User: The target is the bleomycin resistance protein from Actinomycetota, and the binder is a nanobody, with each chain numbered sequentially.

Target: MSRLLPELICSNLSSSLAFYRLLGFSIEYERPAERFAYLTRADAHLMLEQPHTHDRLYPQAELVHPYGRGINLTLDVDDVQGLHAAVIAAGHHLSLPLEERWYRRTDDAIGVRQFAVQDPDGYLLRISQNLGTRVAAKE

Starting nanobody: QLQLVESGGGLVQAGGSLRLSCTASGSTYLMGWFRQGPGKEREFVAVIIVSDGPTYYVDSVKGRFTISRDNAKNTLYLQMNSLKSEDTAVYYCAAKLSLSPSSKQYWGKGTRVTVSS

A model of the two together, with the target as the first chain:
Amino acid sequence: MSRLLPELICSNLSSSLAFYRLLGFSIEYERPAERFAYLTRADAHLMLEQPHTHDRLYPQAELVHPYGRGINLTLDVDDVQGLHAAVIAAGHHLSLPLEERWYRRTDDAIGVRQFAVQDPDGYLLRISQNLGTRVAAKE
Amino acid sequence: QLQLVESGGGLVQAGGSLRLSCTASGSTYLMGWFRQGPGKEREFVAVIIVSDGPTYYVDSVKGRFTISRDNAKNTLYLQMNSLKSEDTAVYYCAAKLSLSPSSKQYWGKGTRVTVSS
């Protein structure tokens, strides 16, 4: 059970489900009449809700694309290159192109391969793979 | 203009197997399979980076489907095992020539797969 559980308000549940399934999320359960779905990907959990007009959390008319301003979500994955290929093949645009970065530490460096993509409502997801460590270059 | 031609679709009983093929008329950067079931939107199935790069599968087909490529024949394959009724769909081959922002995605005409119970 996750100790922190984001719930993302979406403008169209069907479109959001397609996006998160592409990223490897599965529907744990859903309540179609309430336009709600609970998604999991290994130990990552999130909820999607397309609100009805009577909802009082940020009414739909007050939400302006992109949603989730000021929030970045990082999804740690085992194979970022394959997922990157799938995202590109599905026609999604990247806000950060695929890159590799090595961050220096005292005796080694840690590597990250990552890209960033927006979901259909503009929630920014950073998809990141830990590449492990290597002996740090002098200087 | 890149051409993609799919073949190998057909009628199969649940639990059975099919192998789809897609021949490309030229070089590609990545190739993949999408499918569209009755009354559903087109969905991603699997992708391969042509230079013997990584593969990626939607979770519902992992362990059952295998994407592969014969570089000498410019041909993409999808081996589909342990087929289920929810795998019934028109399967489309897709390809991109590069990751350029202006890069066009190419689609085949599709090949129909029907899984009977």
């Amino acid at each position: 059970m996750s100790r922190l559980l984001p719930e993302l308000i979406c403008s169209n549940l069907s479109s959001s489900l397609a996006f998160y399934r592409l990223l490897g999320f599965s529907i744990e359960y859903e309540r179609p009449a309430e336009r709600f779905a609970y998604l999991t990907r290994a130990d990552a959990h999130l909820m999607l809700e397309q609100p009805h007009t009577h909802d009082r959390l940020y009414p739909q008319a007050e939400l302006v694309h992109p949603y989730g301003r000021g929030i970045n979500l990082t999804l740690d994955v085992d194979d970022v290159q394959g997922l990157h290929a799938a995202v590109i093949a599905a026609g999604h645009h990247l806000s950060l192109p695929l890159e590799e970065r090595w961050y220096r530490r005292t005796d080694d460096a840690i590597g990250v391969r990552q890209f960033a993509v927006q979901d259909p409502d503009g929630y920014l997801l950073r998809i990141s793979q830990n590449l492990g460590t290597r002996v740090a270059a002098k200087e | 203009q890149l051409q993609l031609v799919e073949s190998g679709g057909g009628l199969v009983q649940a639990g059975g197997s099919l192998r789809l093929s897609c021949t490309a008329s030229g070089s590609t950067y990545l190739m993949g399979w999408f499918r569209q079931g009755p009354g559903k939107e087109r969905e991603f199935v699997a992708v391969i980076i042509v230079s013997d790069g990584p593969t990626y599968y939607v979770d519902s087909v992992k362990g059952r489907f295998t994407i592969s490529r014969d570089n000498a024949k410019n041909t993409l394959y999808l081996q589909m095992n342990s087929l289920k009724s929810e795998d019934t769909a028109v399967y489309y081959c897709a390809a991109k020539l590069s990751l350029s922002p202006s890069s066009k995605q190419y689609w085949g005409k599709g090949t129909r797969v029907t899984v009977s119970s």

Reply: All structures and binding outcomes here are computed predictions, not laboratory measurements.

User: Round 1 makes the edit V47N in the starting nanobody, which serves as the reference. How does it fare?

Reply: It underperforms badly in silico. In the reference, V47 rests against A85 and A86 on a target helix, while the variant has no reliable predicted placement. Asparagine probably suits this spot poorly because alanine methyl groups offer its amide no hydrogen bonds.

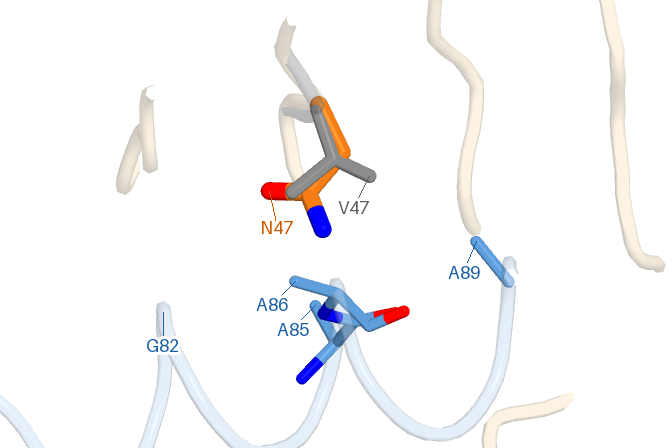
V47N is overlaid on the reference pose near target G82, A85, A86 and A89, with the old side chain gray, the new one orange and target residues blue. Each close-up shows one of several predicted models, with close polar atoms joined by dashes; a bond that most other predictions lack is treated as absent in the text.

User: What does T55I do in round 2?

Reply: It comes out far behind in the prediction. The binder's T55 only grazes target D79 and G82, yet with isoleucine the binding arrangement becomes uncertain. Such faint contacts do not explain so large a setback.

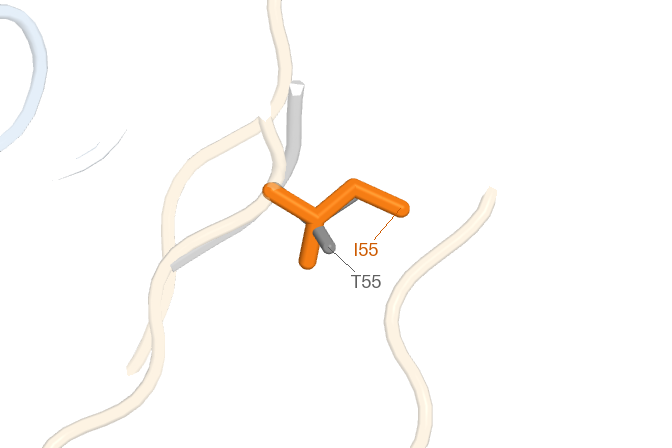
T55I is shown on the reference pose, with no target residue near enough to draw.

User: And P54W in round 3?

Reply: This variant falls far behind in silico. P54, in the binder's CDR2 loop, lies against target Q81, and the tryptophan version cannot be placed with confidence. The large indole ring may be hard to fit beside that end of the helix.

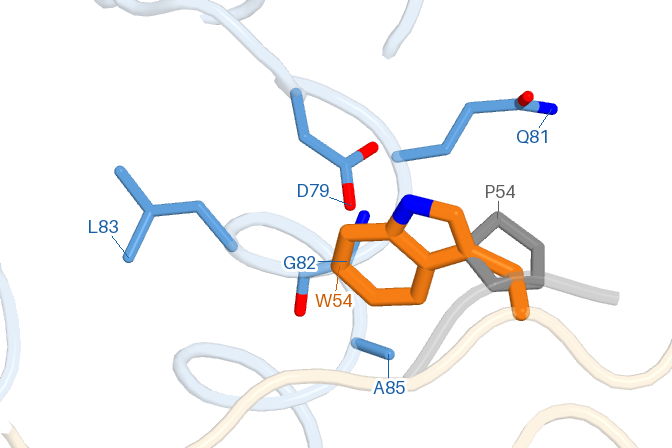
P54W is laid onto the reference pose beside target D79, Q81, G82 and A85.

User: Round 4 tries V47L. What happens?

Reply: Leucine underperforms by a wide margin in the prediction. Valine's fit against target A85 and A86 gives way to an unresolved complex. Since leucine is also hydrophobic, the position seems to depend on size and shape too.

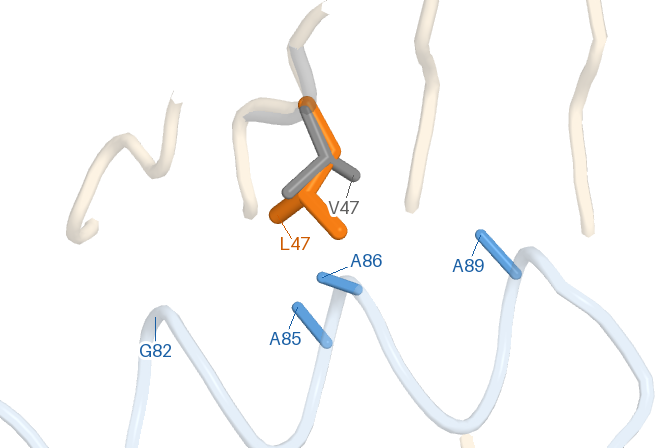
V47L appears on the reference pose with target G82, A85, A86 and A89.

User: How does Y56N+K96Y do in round 5?

Reply: The pair comes out far behind in silico. In the reference, the binder's Y56 hydrogen-bonds to the backbone of target L22 and lies against G82, L83 and A86, while the binder's K96 touches target I88. The variant has no dependable pose, and this round cannot separate the two edits.

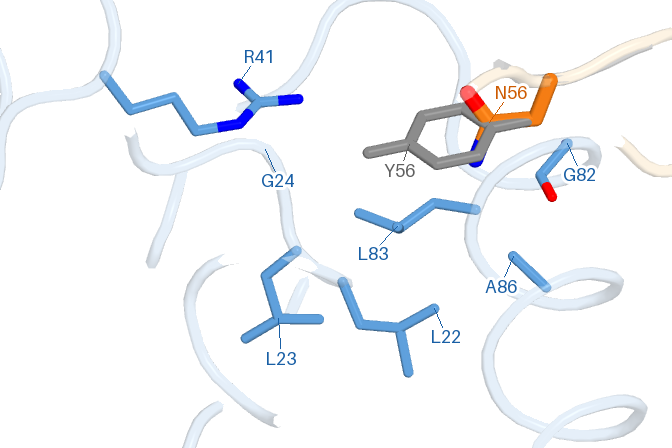
Y56N is overlaid on the reference pose near target L22, G82, L83 and A86.

User: What about Y56K alone in round 6?

Reply: It underperforms heavily in the prediction, with no settled binding mode. A flexible, charged lysine is probably a poor substitute for a flat ring that covers target G82, L83 and A86 and carries a hydroxyl able to reach the L22 backbone.

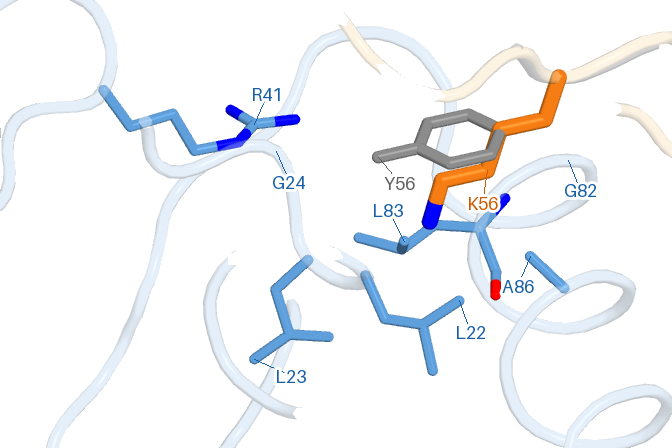
Y56K is set on the reference pose among target L22, G82, L83 and A86.

User: Round 7 is Y56L. Where does that land?

Reply: Far behind the reference in silico, and its position on the target is unclear. Leucine keeps some of tyrosine's hydrophobic character, but its side chain cannot hydrogen-bond to target L22. A nonpolar group alone appears insufficient here.

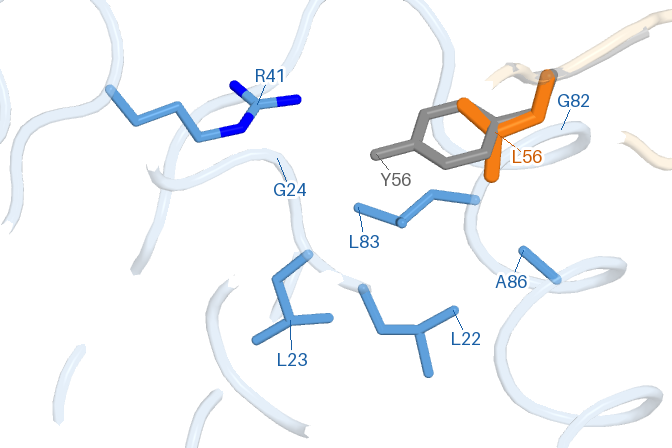
Y56L is drawn on the reference pose with target L22, G82, L83 and A86.

User: What comes of K96V in round 8?

Reply: It outperforms the start in silico and becomes the reference. At this CDR3 position, valine touches target I88 just as lysine does. Elsewhere, the binder's Q105 gains a hydrogen bond to the backbone of target A90 and a contact with G91. A compact, uncharged side chain may suit the nonpolar I88 better and let the loop settle against the helix end.

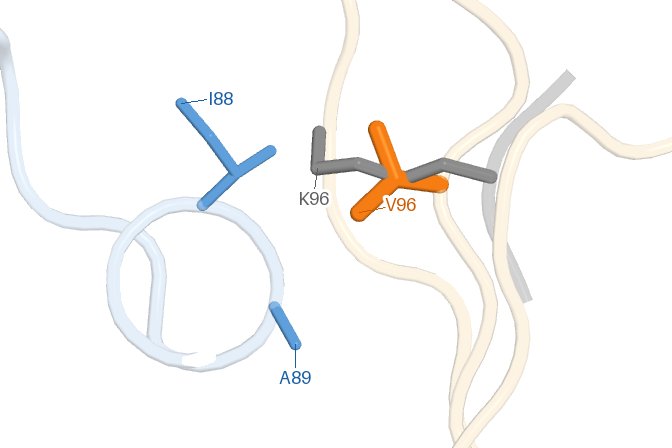
K96V is shown beside target I88 and A89.

User: With V96 carried forward, round 9 adds Q105Y. What is the result?

Reply: The prediction puts it far behind. The reference's Q105 hydrogen-bonds to the backbone of target A89 and A90 and touches G91, whereas the tyrosine variant finds no convincing placement. Helix ends often expose backbone carbonyls, which a slender glutamine may reach more easily than a bulky ring can.

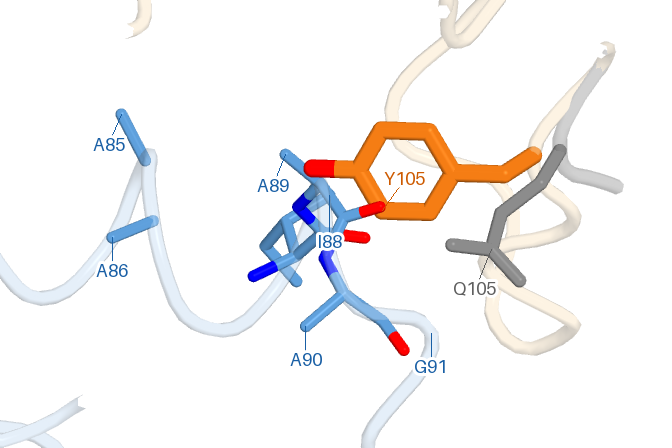
Q105Y is superimposed on the reference pose near target I88, A89, A90 and G91.

User: And Y56V in round 10?

Reply: It underperforms sharply in silico. In this reference, Y56 lies against target G82, L83 and A86 without the backbone hydrogen bond, yet valine still leaves the pose in doubt. That suggests the ring's broad packing matters in itself.

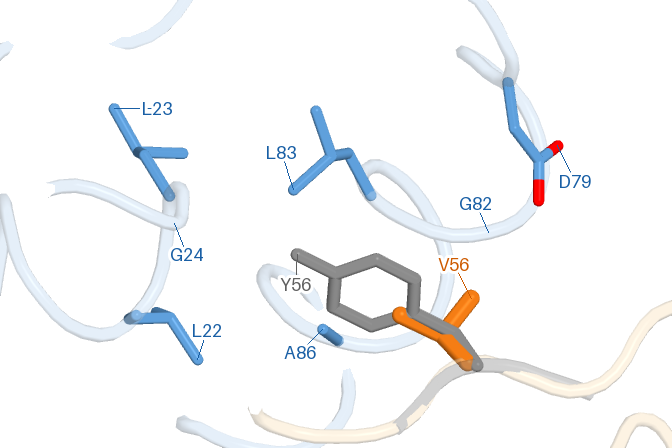
Y56V is placed on the reference pose by target L22, G82, L83 and A86.

User: Round 11 combines L30V+L99P. How does that compare?

Reply: It comes out ahead in the prediction, so both edits join K96V in the reference. In CDR1, L30 touches target A85, I88 and A89, while the smaller V30 keeps only A85. In CDR3, L99 rests against target H84 and I88, which P99 merely brushes. Meanwhile, the binder's Y29 picks up target I88, and its I49 picks up target Q81. The smaller residues may let the loops reseat around the helix, but neither edit can be credited separately.

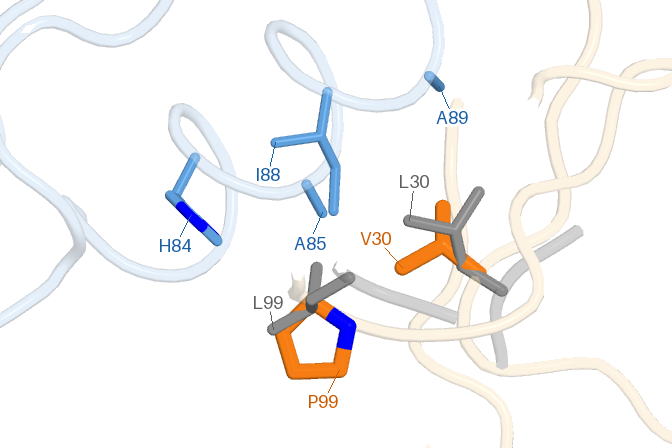
L30V+L99P is shown with target H84, A85, I88 and A89.

User: What does I49Y+Y56V give in round 12?

Reply: A variant that greatly underperforms in silico. Y49 keeps isoleucine's contacts with target Q81 and A85 and adds hydrogen bonds to the Q81 backbone and to H84. V56, however, retains only target G82, losing L83, A86 and the hydrogen bonds that Y56 now makes to the L22 and G24 backbone. The binder's V30 gains target I88, and its E41 loses packing against target S14. The new bonds apparently cannot replace Y56, which fits round 10, though the effect of I49Y alone is unknown.

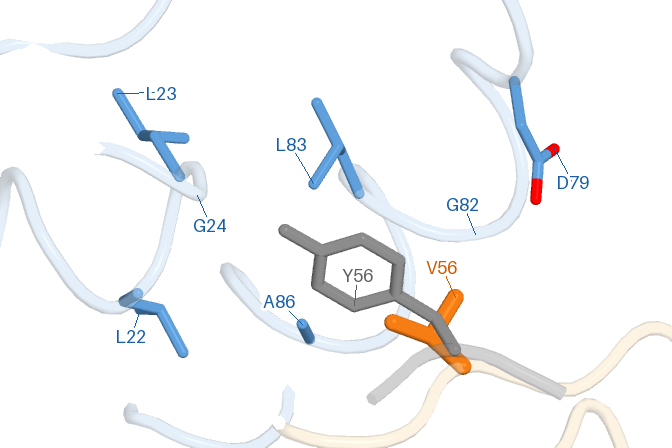
Y56V is shown among target L22, G24, G82, L83 and A86.

User: How does V47F fare in round 13?

Reply: It lands far behind in the prediction, without a trustworthy pose. Valine already reaches target A85 and A86, so a phenyl ring probably crowds the helix.

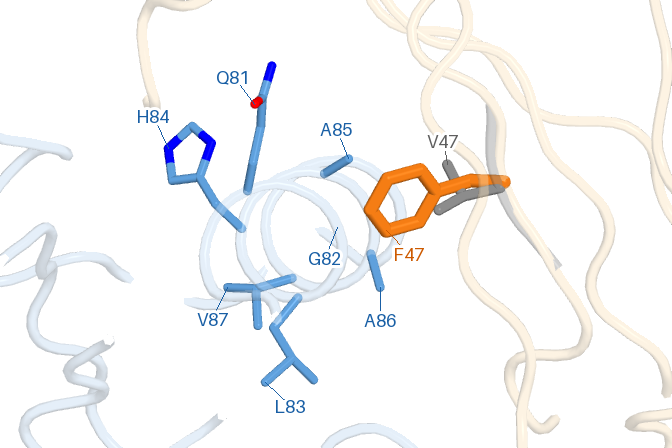
V47F is overlaid on the reference pose along target residues Q81 to V87.

User: Round 14 is P54S. What happens there?

Reply: Serine outperforms proline in silico and is carried into the reference. By this stage P54 only skims target Q81, and S54 makes no consistent target contact, so contacts do not explain the gain. A small polar residue might suit an exposed turn, giving it more freedom without tryptophan's bulk.

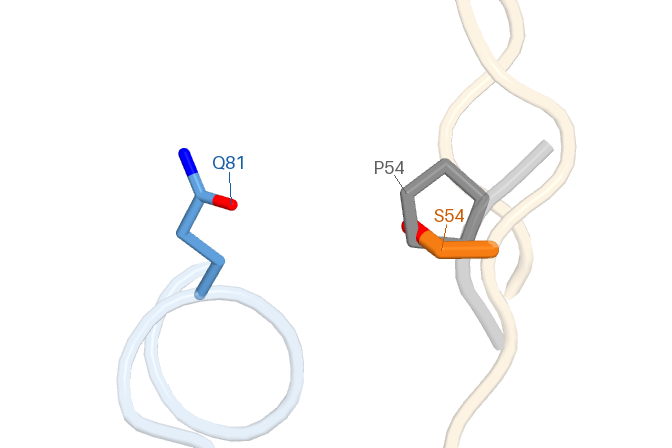
P54S is shown near target Q81.

User: What about I49R in round 15?

Reply: It trails far behind in silico. The binder's I49 sits against target Q81 and A85, and with arginine no clear arrangement emerges. A long, charged side chain may be ill suited to close packing over an alanine.

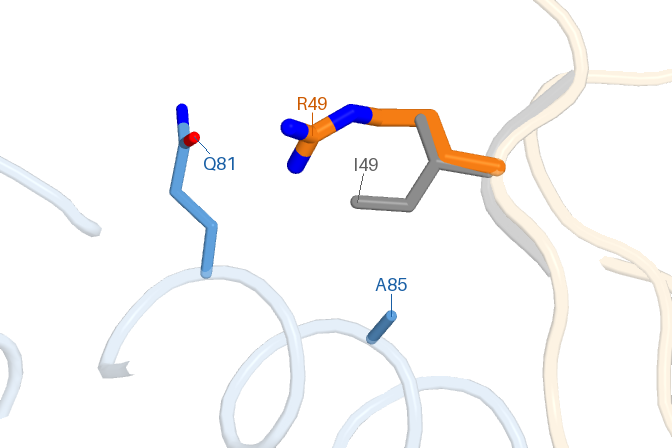
I49R is laid onto the reference pose next to target Q81 and A85.

User: Round 16 pairs V47I+Y56N. How does it do?

Reply: It underperforms severely in the prediction and cannot be reliably positioned. Both original residues touch target A86, with V47 also covering A85 and Y56 bridging from G82 and L83 to the L22 and G24 backbone. Losing the tyrosine could be enough to explain this, so the round says little about V47I.

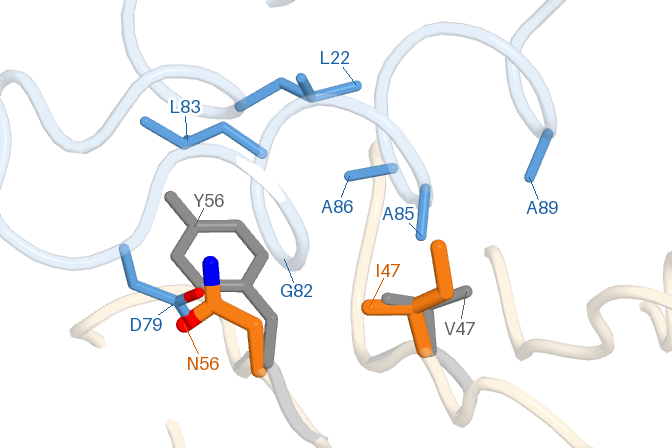
V47I+Y56N appears on the reference pose with target L22, G82, L83, A85 and A86.

User: And V47I+I49S in round 17?

Reply: That combination comes out far behind in silico, with its binding mode unresolved. In the reference, V47 and I49 share target A85 and reach A86 and Q81 respectively. Isoleucine may crowd the first site, or serine may leave the second underfilled, but neither edit is tested alone.

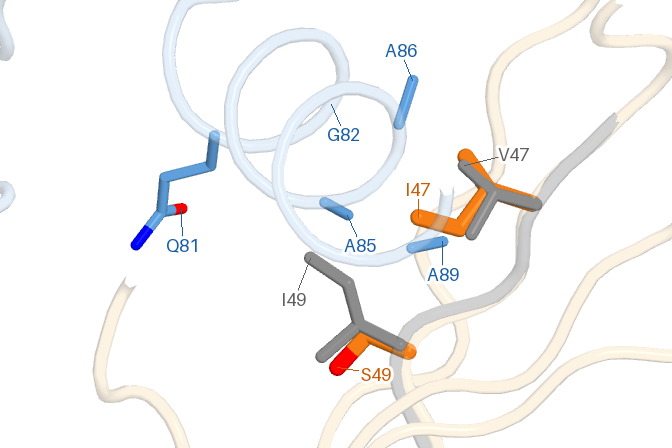
V47I+I49S is set on the reference pose near target Q81, A85 and A86.

User: What does V30I+Q105F do in round 18?

Reply: It underperforms by a large margin in the prediction. The reference's V30 touches target A85, and its Q105 now simply rests against target G91. The variant's contacts are too uncertain to describe. An aromatic residue at 105 also fares poorly in round 9, although the extra bulk at 30 could contribute.

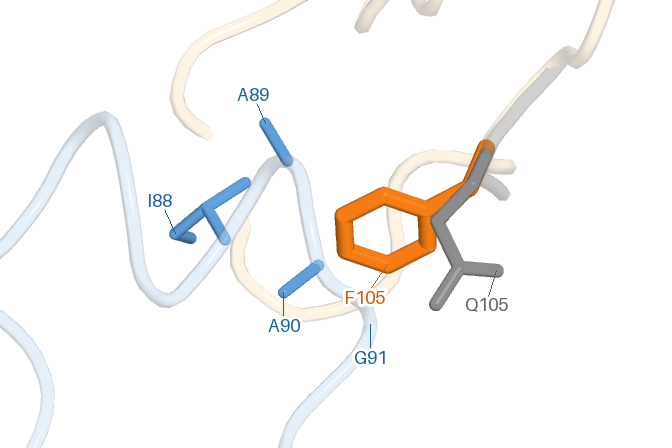
Q105F is shown beside target I88, A89, A90 and G91.

User: Which design ranks highest overall?

Reply: The one carrying L30V+P54S+K96V+L99P, which comes out far ahead of the start in silico and has a confidently predicted interface.

Its sequence: QLQLVESGGGLVQAGGSLRLSCTASGSTYVMGWFRQGPGKEREFVAVIIVSDGSTYYVDSVKGRFTISRDNAKNTLYLQMNSLKSEDTAVYYCAAVLSPSPSSKQYWGKGTRVTVSS

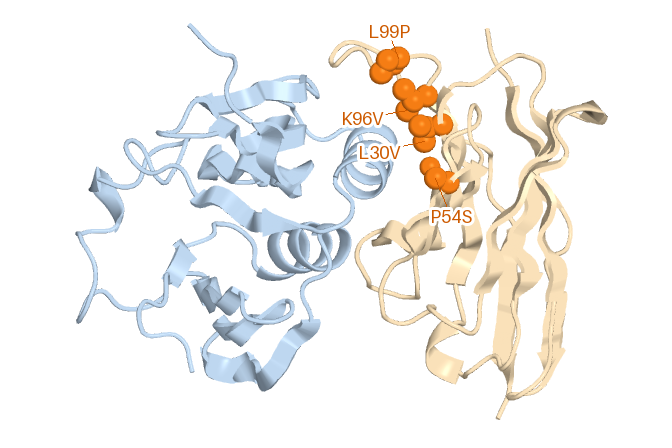
The whole final complex is shown with the target pale blue, the binder pale orange and the side chains that differ from the start as orange spheres.

User: So what does this target want from a binder?

Reply: The predictions favor a close-fitting hydrophobic surface along the target helix from Q81 to A90, whose alanine-rich face offers mostly small nonpolar groups. The binder's V30, V47 and I49 gather around target A85, its Y29 and V96 meet target I88, and its F34 covers target A89 and A90. Two binder aromatics, F44 and Y56, link that helix to target L22, with Y56 hydrogen-bonding to the L22 and G24 backbone.

Around this core, the binder's E41 hydrogen-bonds to target S14, its E43 forms a salt bridge with target R21, and its P101 lies against target L94 and P97, though no round edits those positions.

Among the edited binder positions, the predictions favor tyrosine at 56, valine at 47 and 96, isoleucine at 49, serine at 54, threonine at 55 and glutamine at 105, plus V30 and P99 as a pair. They argue against giving up the Y56 ring, making 47 polar or larger, and placing arginine at 49, tryptophan at 54, isoleucine at 55 or an aromatic ring at 105.